The target is a SpoVG family protein from Eubacteriales, possibly a single domain of it: MLLLVKNKNGELETRDMLDIDFNMKVEHIGKNQFVLRINKSLVYPDTFPTREAAQDQMLAIVDMRNQLEQEALGW

The starting binder is a nanobody (VHH) of 122 residues: QVQLVESGGGLVQAGGSLRLSCAASGLRFSSLTMGWFRQAPGKEREFVAAISYSGSTDYADSVKGRFTISRDNSKNTQYLQMNSLKPEDTAVYYCAASVVFFAVGSEGYGYWGQGTQVTVSS

The two are predicted to dock like this:
């Protein structure tokens, strides 16, 4: 399953979700502007008006990643 | 457990309308992009429409102006209003969900429903 991400140059890329080294955090980048960092090199391409909205998106990504890992293990 | 359940499919004459629904459970629905795909016999599954968690919509060229996607986050449900139906719209229609903020191909959708049949007779 592919995730759409943004690289250091601001360019959109697709990555296999199981191939990403996730180290996520919410970053405050301006008034009512939050970004979800995927790792040192990648961010989620959308911005969010509140920290809570970015955190909700992070949890949705965690949920999907956990399901994909369970399927890959054959559970 | 996560489930996407489609309903509203059926048989309709050309020029008619149907409204598909997809109810989601076990998901953070308001954080998901919702989509519709379709597959006719002997053909590859194709993108139909998507609505992002922020409400932005995208449509395949073949359905633009005829189909309208919408969502109701309070009911964890998305909808596809299909107007001016044509025989070439005959397919199994699949509800899908993604953590991506806008529509991508099927490779970007991690949750799928079982499908609902739409048959458009001439």
């Amino acid at each position: 399953m592919l995730l759409l991400v943004k690289n250091k140059n601001g360019e959109l890329e697709t990555r296999d979700m199981l191939d990403i080294d996730f180290n996520m955090k919410v970053e405050h980048i301006g008034k009512n502007q939050f970004v979800l960092r995927i790792n040192k090199s990648l961010v989620y391409p959308d911005t969010f008006p509140t920290r809570e909205a970015a955190q909700d998106q992070m949890l949705a990504i965690v949920d999907m990643r956990n399901q994909l890992e369970q399927e890959a293990l054959g559970w | 457990q996560v489930q996407l359940v489609e309903s509203g499919g059926g048989l309709v004459q050309a020029g008619g309308s149907l409204r598909l629904s997809c109810a989601a459970s076990g998901l953070r629905f308001s954080s998901l992009t919702m989509g519709w795909f379709r597959q006719a016999p002997g053909k590859e599954r194709e993108f139909v429409a998507a609505i992002s968690y922020s409400g932005s919509t995208d449509y395949a060229d073949s359905v633009k102006g005829r189909f309208t996607i919408s969502r109701d986050n309070s009911k964890n449900t998305q909808y596809l209003q299909m107007n001016s139906l044509k025989p070439e719209d005959t397919a199994v229609y699949y509800c899908a969900a993604s953590v991506v903020f806008f529509a991508v191909g099927s490779e970007g959708y991690g949750y799928w429903g079982q499908g609902t049949q739409v048959t458009v007779s001439s």

The site spans a target helical face (Asp56 to Gln67), strand residues near the N-terminus (Leu2 to Leu4, Thr14) and a loop (Tyr44 to Phe48). The binder's Arg28 and Ser31 in CDR1 meet the helix, and Tyr53 in CDR2 meets the loop. In CDR3, Val99 lies against the helix, Phe101 against the loop, Val100, Phe102 and Glu107 along the strand, and Tyr111 near the helix's far end. Numbering is sequential along each chain and follows no antibody scheme.

All structures and effects on binding described here are computed, not measured. Each variant is built on, and compared with, the current lead, initially the starting nanobody.

The replacement p.Gly108Glu adds an acidic side chain in CDR3, where glycine only grazes the target's Met1 and Leu2. Predicted affinity is much higher, and this variant becomes the current lead. Glu108 still makes only glancing contact, now also with Leu4, while the binder's Phe102 stops packing against Leu4. These contacts do not explain so large a gain; one possibility is that replacing a flexible glycine steadies the loop.

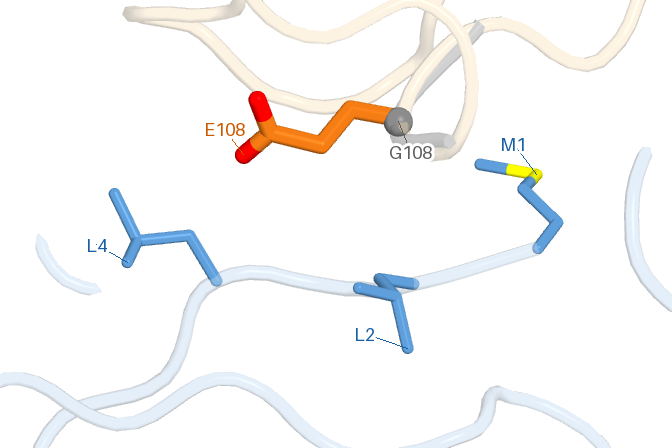
Close-up of p.Gly108Glu, with the old residue in gray, the new side chain in orange and the target's Met1, Leu2 and Leu4 in blue. In every panel, a dashed line is a polar contact in that particular model; the text follows the consensus of the predictions, so the two can differ.

In CDR1, p.Ser31Arg lengthens a residue that rests against the target's Gln57 and shares a backbone hydrogen bond with it. The replacement is predicted to be tolerated, with about the same binding, and the lead stays as it is. Arg31 keeps both interactions, adds a hydrogen bond to Gln57 and reaches Asp56. The cost of ordering a long, flexible side chain may cancel those gains.

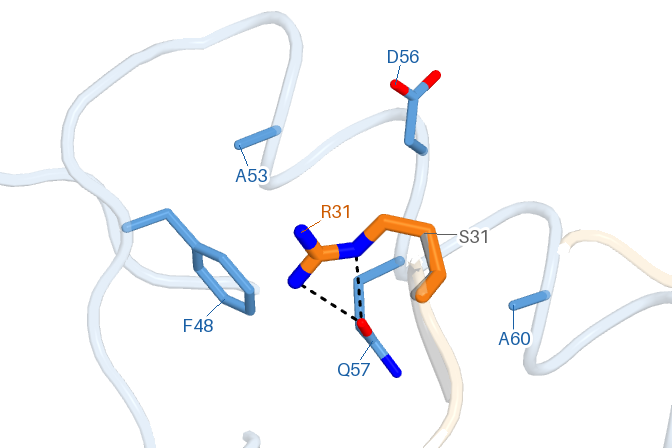
Close-up of p.Ser31Arg with target residues Phe48, Ala53, Asp56, Gln57 and Ala60.

With p.Gly110Asn, a small amide takes the place of a CDR3 glycine that brushes the target's Met1 and Met64. Binding is predicted to diminish sharply. The variant has no reliable modelled pose, so its contacts are unknown. The position may lack room for a side chain, or need a backbone shape that glycine adopts most easily.

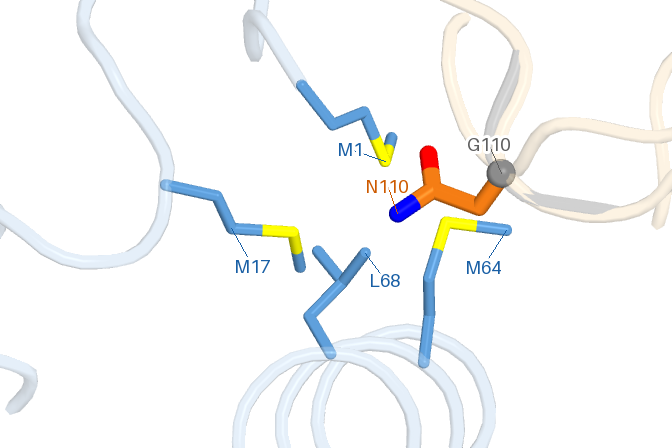
The p.Gly110Asn variant laid onto the lead's pose, with target residues Met1, Met17, Met64 and Leu68.

The binder's Tyr53 hydrogen-bonds to the target's Tyr44 and Asp46 and lies against Phe48 and Gln57; p.Tyr53Pro exchanges it for proline. This is predicted to be severely damaging. Pro53 holds no consistent contact with the target, probably because it has neither tyrosine's reach nor its hydroxyl, and it may also distort CDR2.

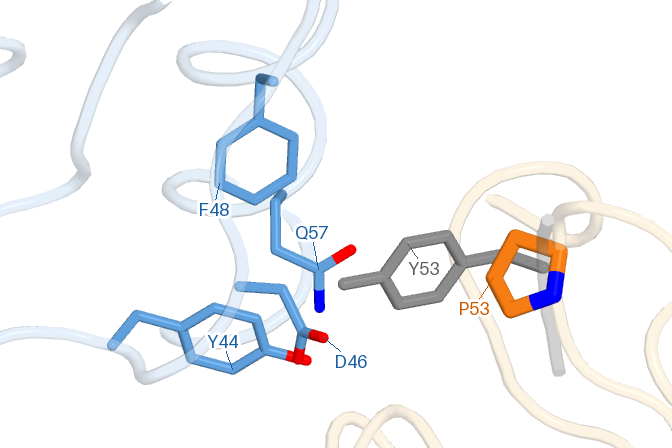
Close-up of p.Tyr53Pro with target residues Tyr44, Asp46, Phe48 and Gln57.

The variant p.Tyr109Pro alters a CDR3 residue that has only a marginal contact with the target's Met1. Its predicted affinity is far lower. No dependable pose emerges, and the loss of so light a contact is an unlikely cause. Tyr109 may instead support the loop's own fold, or proline may force an unsuitable bend.

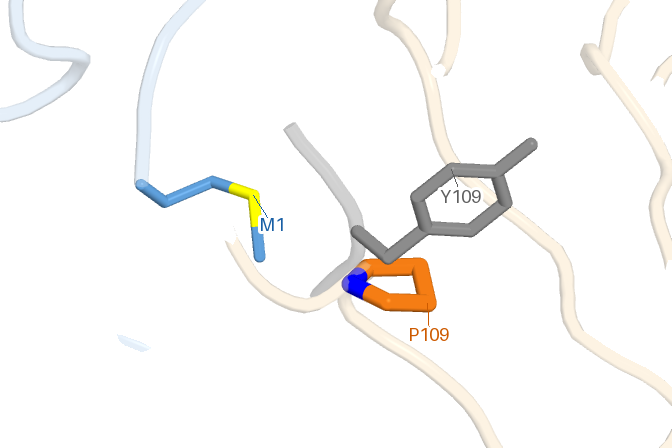
Close-up of p.Tyr109Pro with the target's Met1.

In the current lead, Tyr111 sits against the target's Met64 and Gln67 and hydrogen-bonds to the Met64 backbone. Giving it a smaller ring through p.Tyr111His is predicted to diminish binding. His111 retains the packing but loses the hydrogen bond, which suggests that tyrosine's hydroxyl is placed where the shorter imidazole cannot reach.

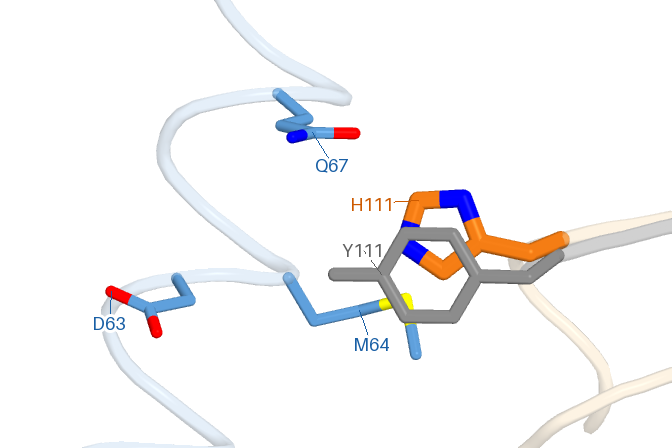
Close-up of p.Tyr111His with target residues Asp63, Met64 and Gln67.

The replacement p.Ser31Tyr puts an aromatic ring where serine packs and forms its backbone hydrogen bond with the target's Gln57. A steep fall in affinity is predicted, and the complex cannot be modelled with confidence. Since arginine is tolerated here, size alone is probably not the obstacle. A rigid ring may be unable to bend away from the helix as arginine can.

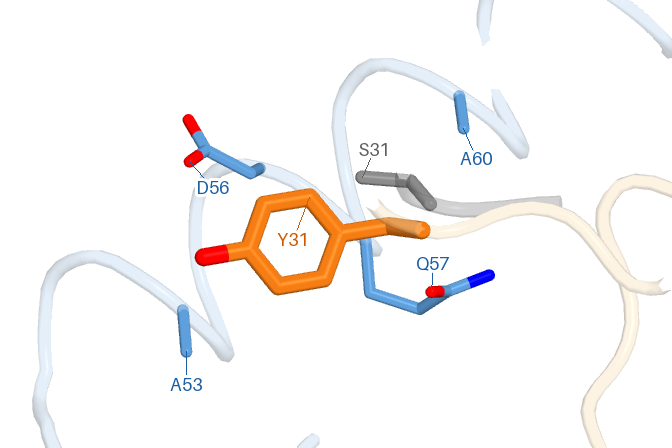
The p.Ser31Tyr variant laid onto the lead's pose, with target residues Ala53, Asp56, Gln57 and Ala60.

In p.Tyr53Arg, a positive side chain replaces the ring that bonds to the target's Tyr44 and Asp46 and contacts Phe48 and Gln57. Predicted affinity is lower. Arg53 forms a salt bridge with Asp46, hydrogen-bonds to the Thr47 backbone and still meets Phe48, but it gives up Tyr44 and Gln57. The binder's Tyr111 also loses its bond to Met64. Pairing charges apparently does not make up for tyrosine's fit between loop and helix.

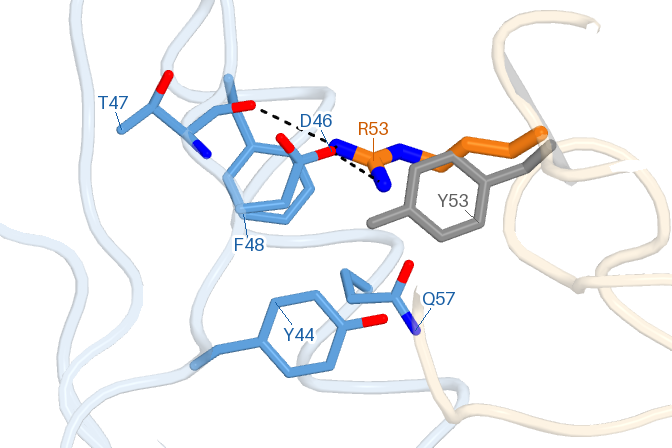
Close-up of p.Tyr53Arg with target residues Tyr44, Asp46, Thr47, Phe48 and Gln57.

The binder's Arg28 lies across the target's Leu59 and Ala60 and forms a salt bridge with Asp63. Removing its side chain with p.Arg28Gly is predicted to be highly damaging. The model settles on no trustworthy pose. Glycine offers neither charge nor packing surface, so CDR1 probably loses an anchor on the helix.

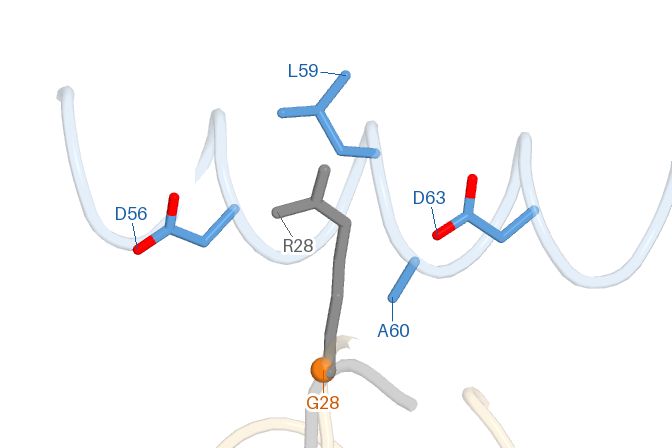
The p.Arg28Gly variant laid onto the lead's pose, with target residues Asp56, Leu59, Ala60 and Asp63.

Near the start of CDR3, p.Ser98Trp introduces the largest side chain where serine just skims the target's Met1 and Met64. The prediction is for much weaker binding, with the nanobody's placement left uncertain. An indole may crowd the loop and shift its neighbour Val99, which fits against the target's Ala60, Ile61 and Met64.

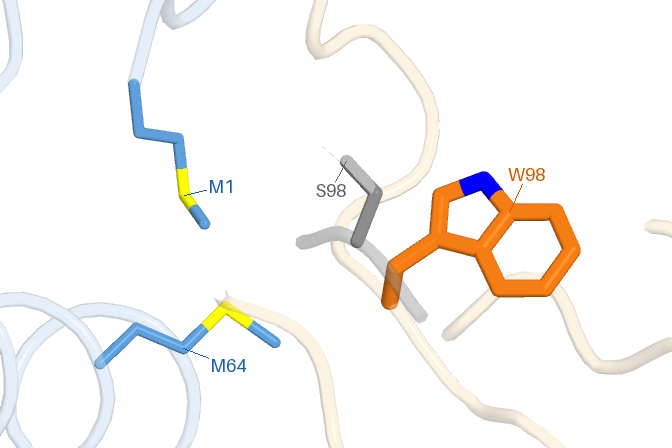
Close-up of p.Ser98Trp with target residues Met1 and Met64.

The replacement p.Tyr53Ser keeps a hydroxyl but removes the ring, at the position that bonds to the target's Tyr44 and Asp46 and packs against Phe48 and Gln57. Predicted affinity drops greatly, and no convincing pose is found. Serine is probably too short to reach those partners. With the proline and arginine results, this suggests that length preserves some contact, while the ring and hydroxyl together fit best.

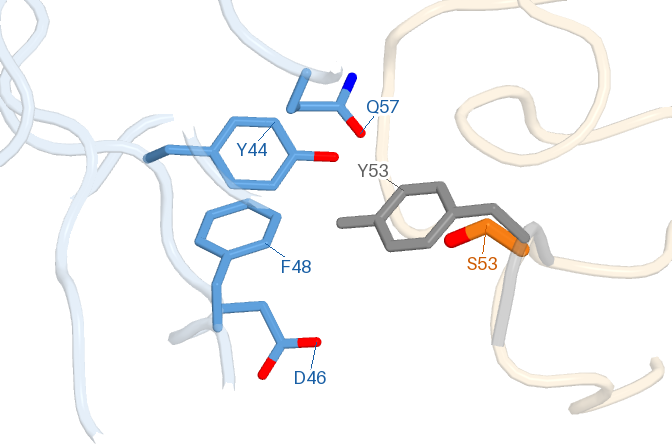
Close-up of p.Tyr53Ser with target residues Tyr44, Asp46, Phe48 and Gln57.

With p.Ser31Gly, the residue that nestles against the target's Gln57 and shares a backbone hydrogen bond with it loses its side chain. This is predicted to diminish binding drastically, and the pose becomes unreliable. Glycine could in principle still make a backbone bond, so lost packing or a looser CDR1 is the likelier cause. Serine and arginine both supply a side chain without a rigid ring.

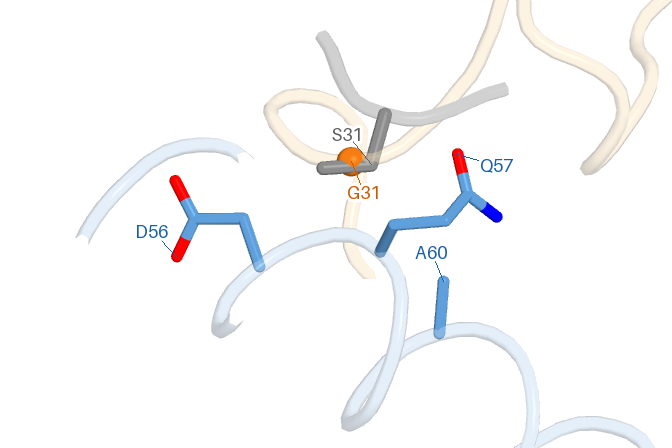
Close-up of p.Ser31Gly with target residues Asp56, Gln57 and Ala60.

The variant p.Gly110Asp places a carboxylate where glycine lightly touches the target's Met1 and Met64. Predicted affinity is much lower, with no well-defined pose. Neutral asparagine has a similar effect, so the charge is unlikely to be the main problem. Both results point to limited space or a need for glycine's backbone freedom.

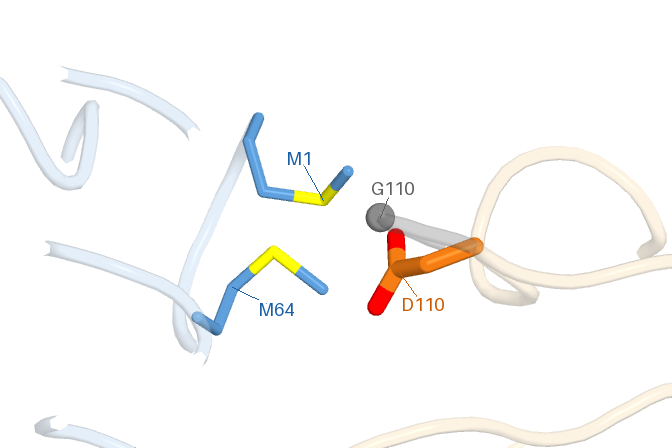
Close-up of p.Gly110Asp with target residues Met1 and Met64.

The replacement p.Tyr111Trp enlarges the ring that rests on the target's Met64 and Gln67 and bonds to the Met64 backbone. It is predicted to be damaging. Trp111 keeps the packing, extends it to Asp63 and hydrogen-bonds to Gln67, yet, like histidine, it lacks the bond to Met64. That particular bond seems to be worth more than added surface.

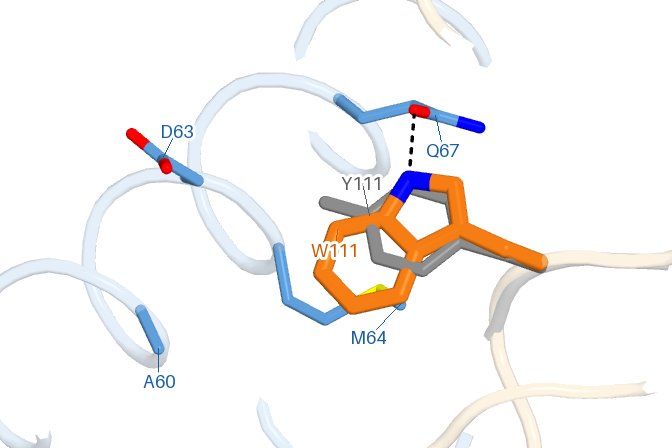
Close-up of p.Tyr111Trp with target residues Ala60, Asp63, Met64 and Gln67.

In p.Arg28Leu, a hydrophobic side chain replaces the arginine that covers the target's Leu59 and Ala60 and pairs with Asp63. Predicted affinity is lower, though the loss is smaller than with glycine. Leu28 still packs against Leu59 and Ala60 and also meets Asp56, but cannot form the salt bridge. The two variants suggest that both packing and positive charge contribute here.

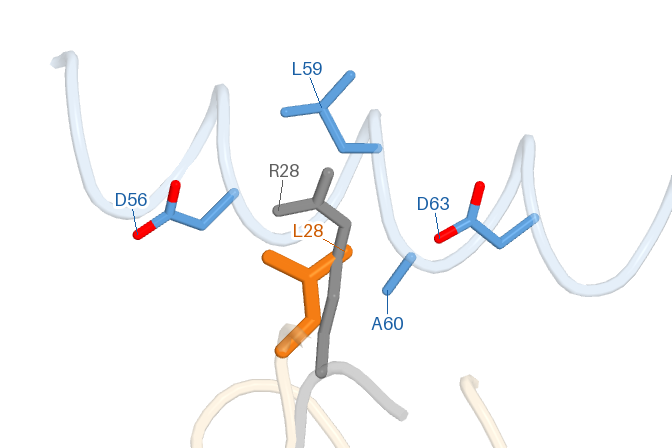
Close-up of p.Arg28Leu with target residues Asp56, Leu59, Ala60 and Asp63.

The replacement p.Glu108Phe puts an aromatic ring in place of the glutamate that grazes the target's Met1, Leu2 and Leu4. It is predicted to boost binding, and the variant becomes the current lead. Phe108 packs against Leu2 and Thr14. This largely nonpolar patch probably suits a ring better than a carboxylate, and phenylalanine would retain any steadying gained by replacing glycine.

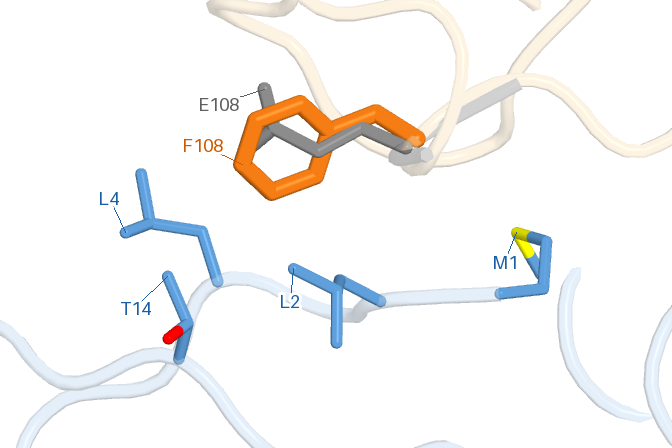
Close-up of p.Glu108Phe with target residues Met1, Leu2, Leu4 and Thr14.

At the base of CDR3, p.Ala97Ile adds branched bulk to a residue that is only just in contact with the target's Met64. Predicted affinity is far below that of the Phe108 lead, and the variant yields no credible pose. The contacts offer little explanation; isoleucine may crowd the nanobody's own structure and displace the loop.

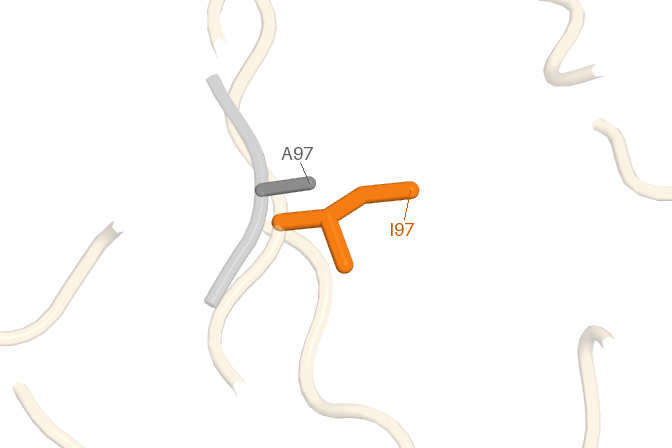
Close-up of p.Ala97Ile, with no target residue near enough to be drawn.

The best design overall differs from the start only by p.Gly108Phe, reached by way of glutamate. Its predicted affinity is much higher than the starting nanobody's, and its interface is modelled with moderate confidence.

Its sequence is: QVQLVESGGGLVQAGGSLRLSCAASGLRFSSLTMGWFRQAPGKEREFVAAISYSGSTDYADSVKGRFTISRDNSKNTQYLQMNSLKPEDTAVYYCAASVVFFAVGSEFYGYWGQGTQVTVSS

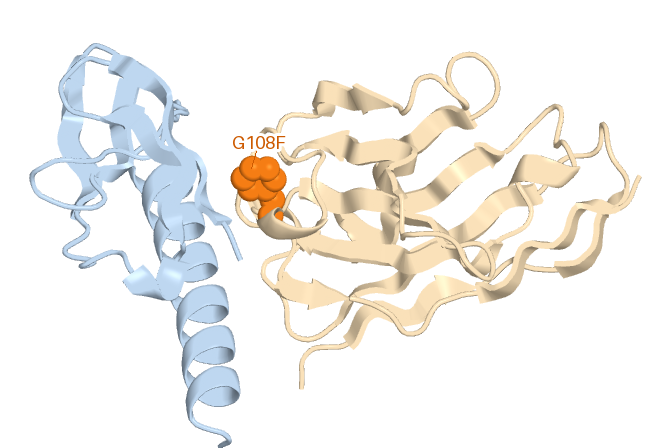
The whole final complex, with the target in pale blue, the binder in pale orange and the changed side chain, Phe108, as orange spheres.

For this target, the predictions favor a binder that holds the helix, loop and strand together. On the helix, they favor arginine at binder position 28 to cover Leu59 and Ala60 and pair with Asp63, serine or arginine at 31 beside Gln57, and tyrosine at 111 to bond with the Met64 backbone. At the loop, they favor tyrosine at 53, whose ring and hydroxyl engage Tyr44, Asp46 and Phe48. On the strand side, phenylalanine is the best residue tried at 108, against Leu2 and Thr14. The binder's Val99, Val100, Phe101 and Glu107 also carry the modelled interface through packing and backbone hydrogen bonds, although no variant tests them.

The predictions argue against bulky residues at binder positions 97 and 98, proline at 109, replacing Gly110, glycine or tyrosine at 31, and short side chains at 28 or 53. They also disfavor trading an established hydrogen bond or salt bridge for new contacts, and they suggest that a residue with little target contact is not necessarily free to change.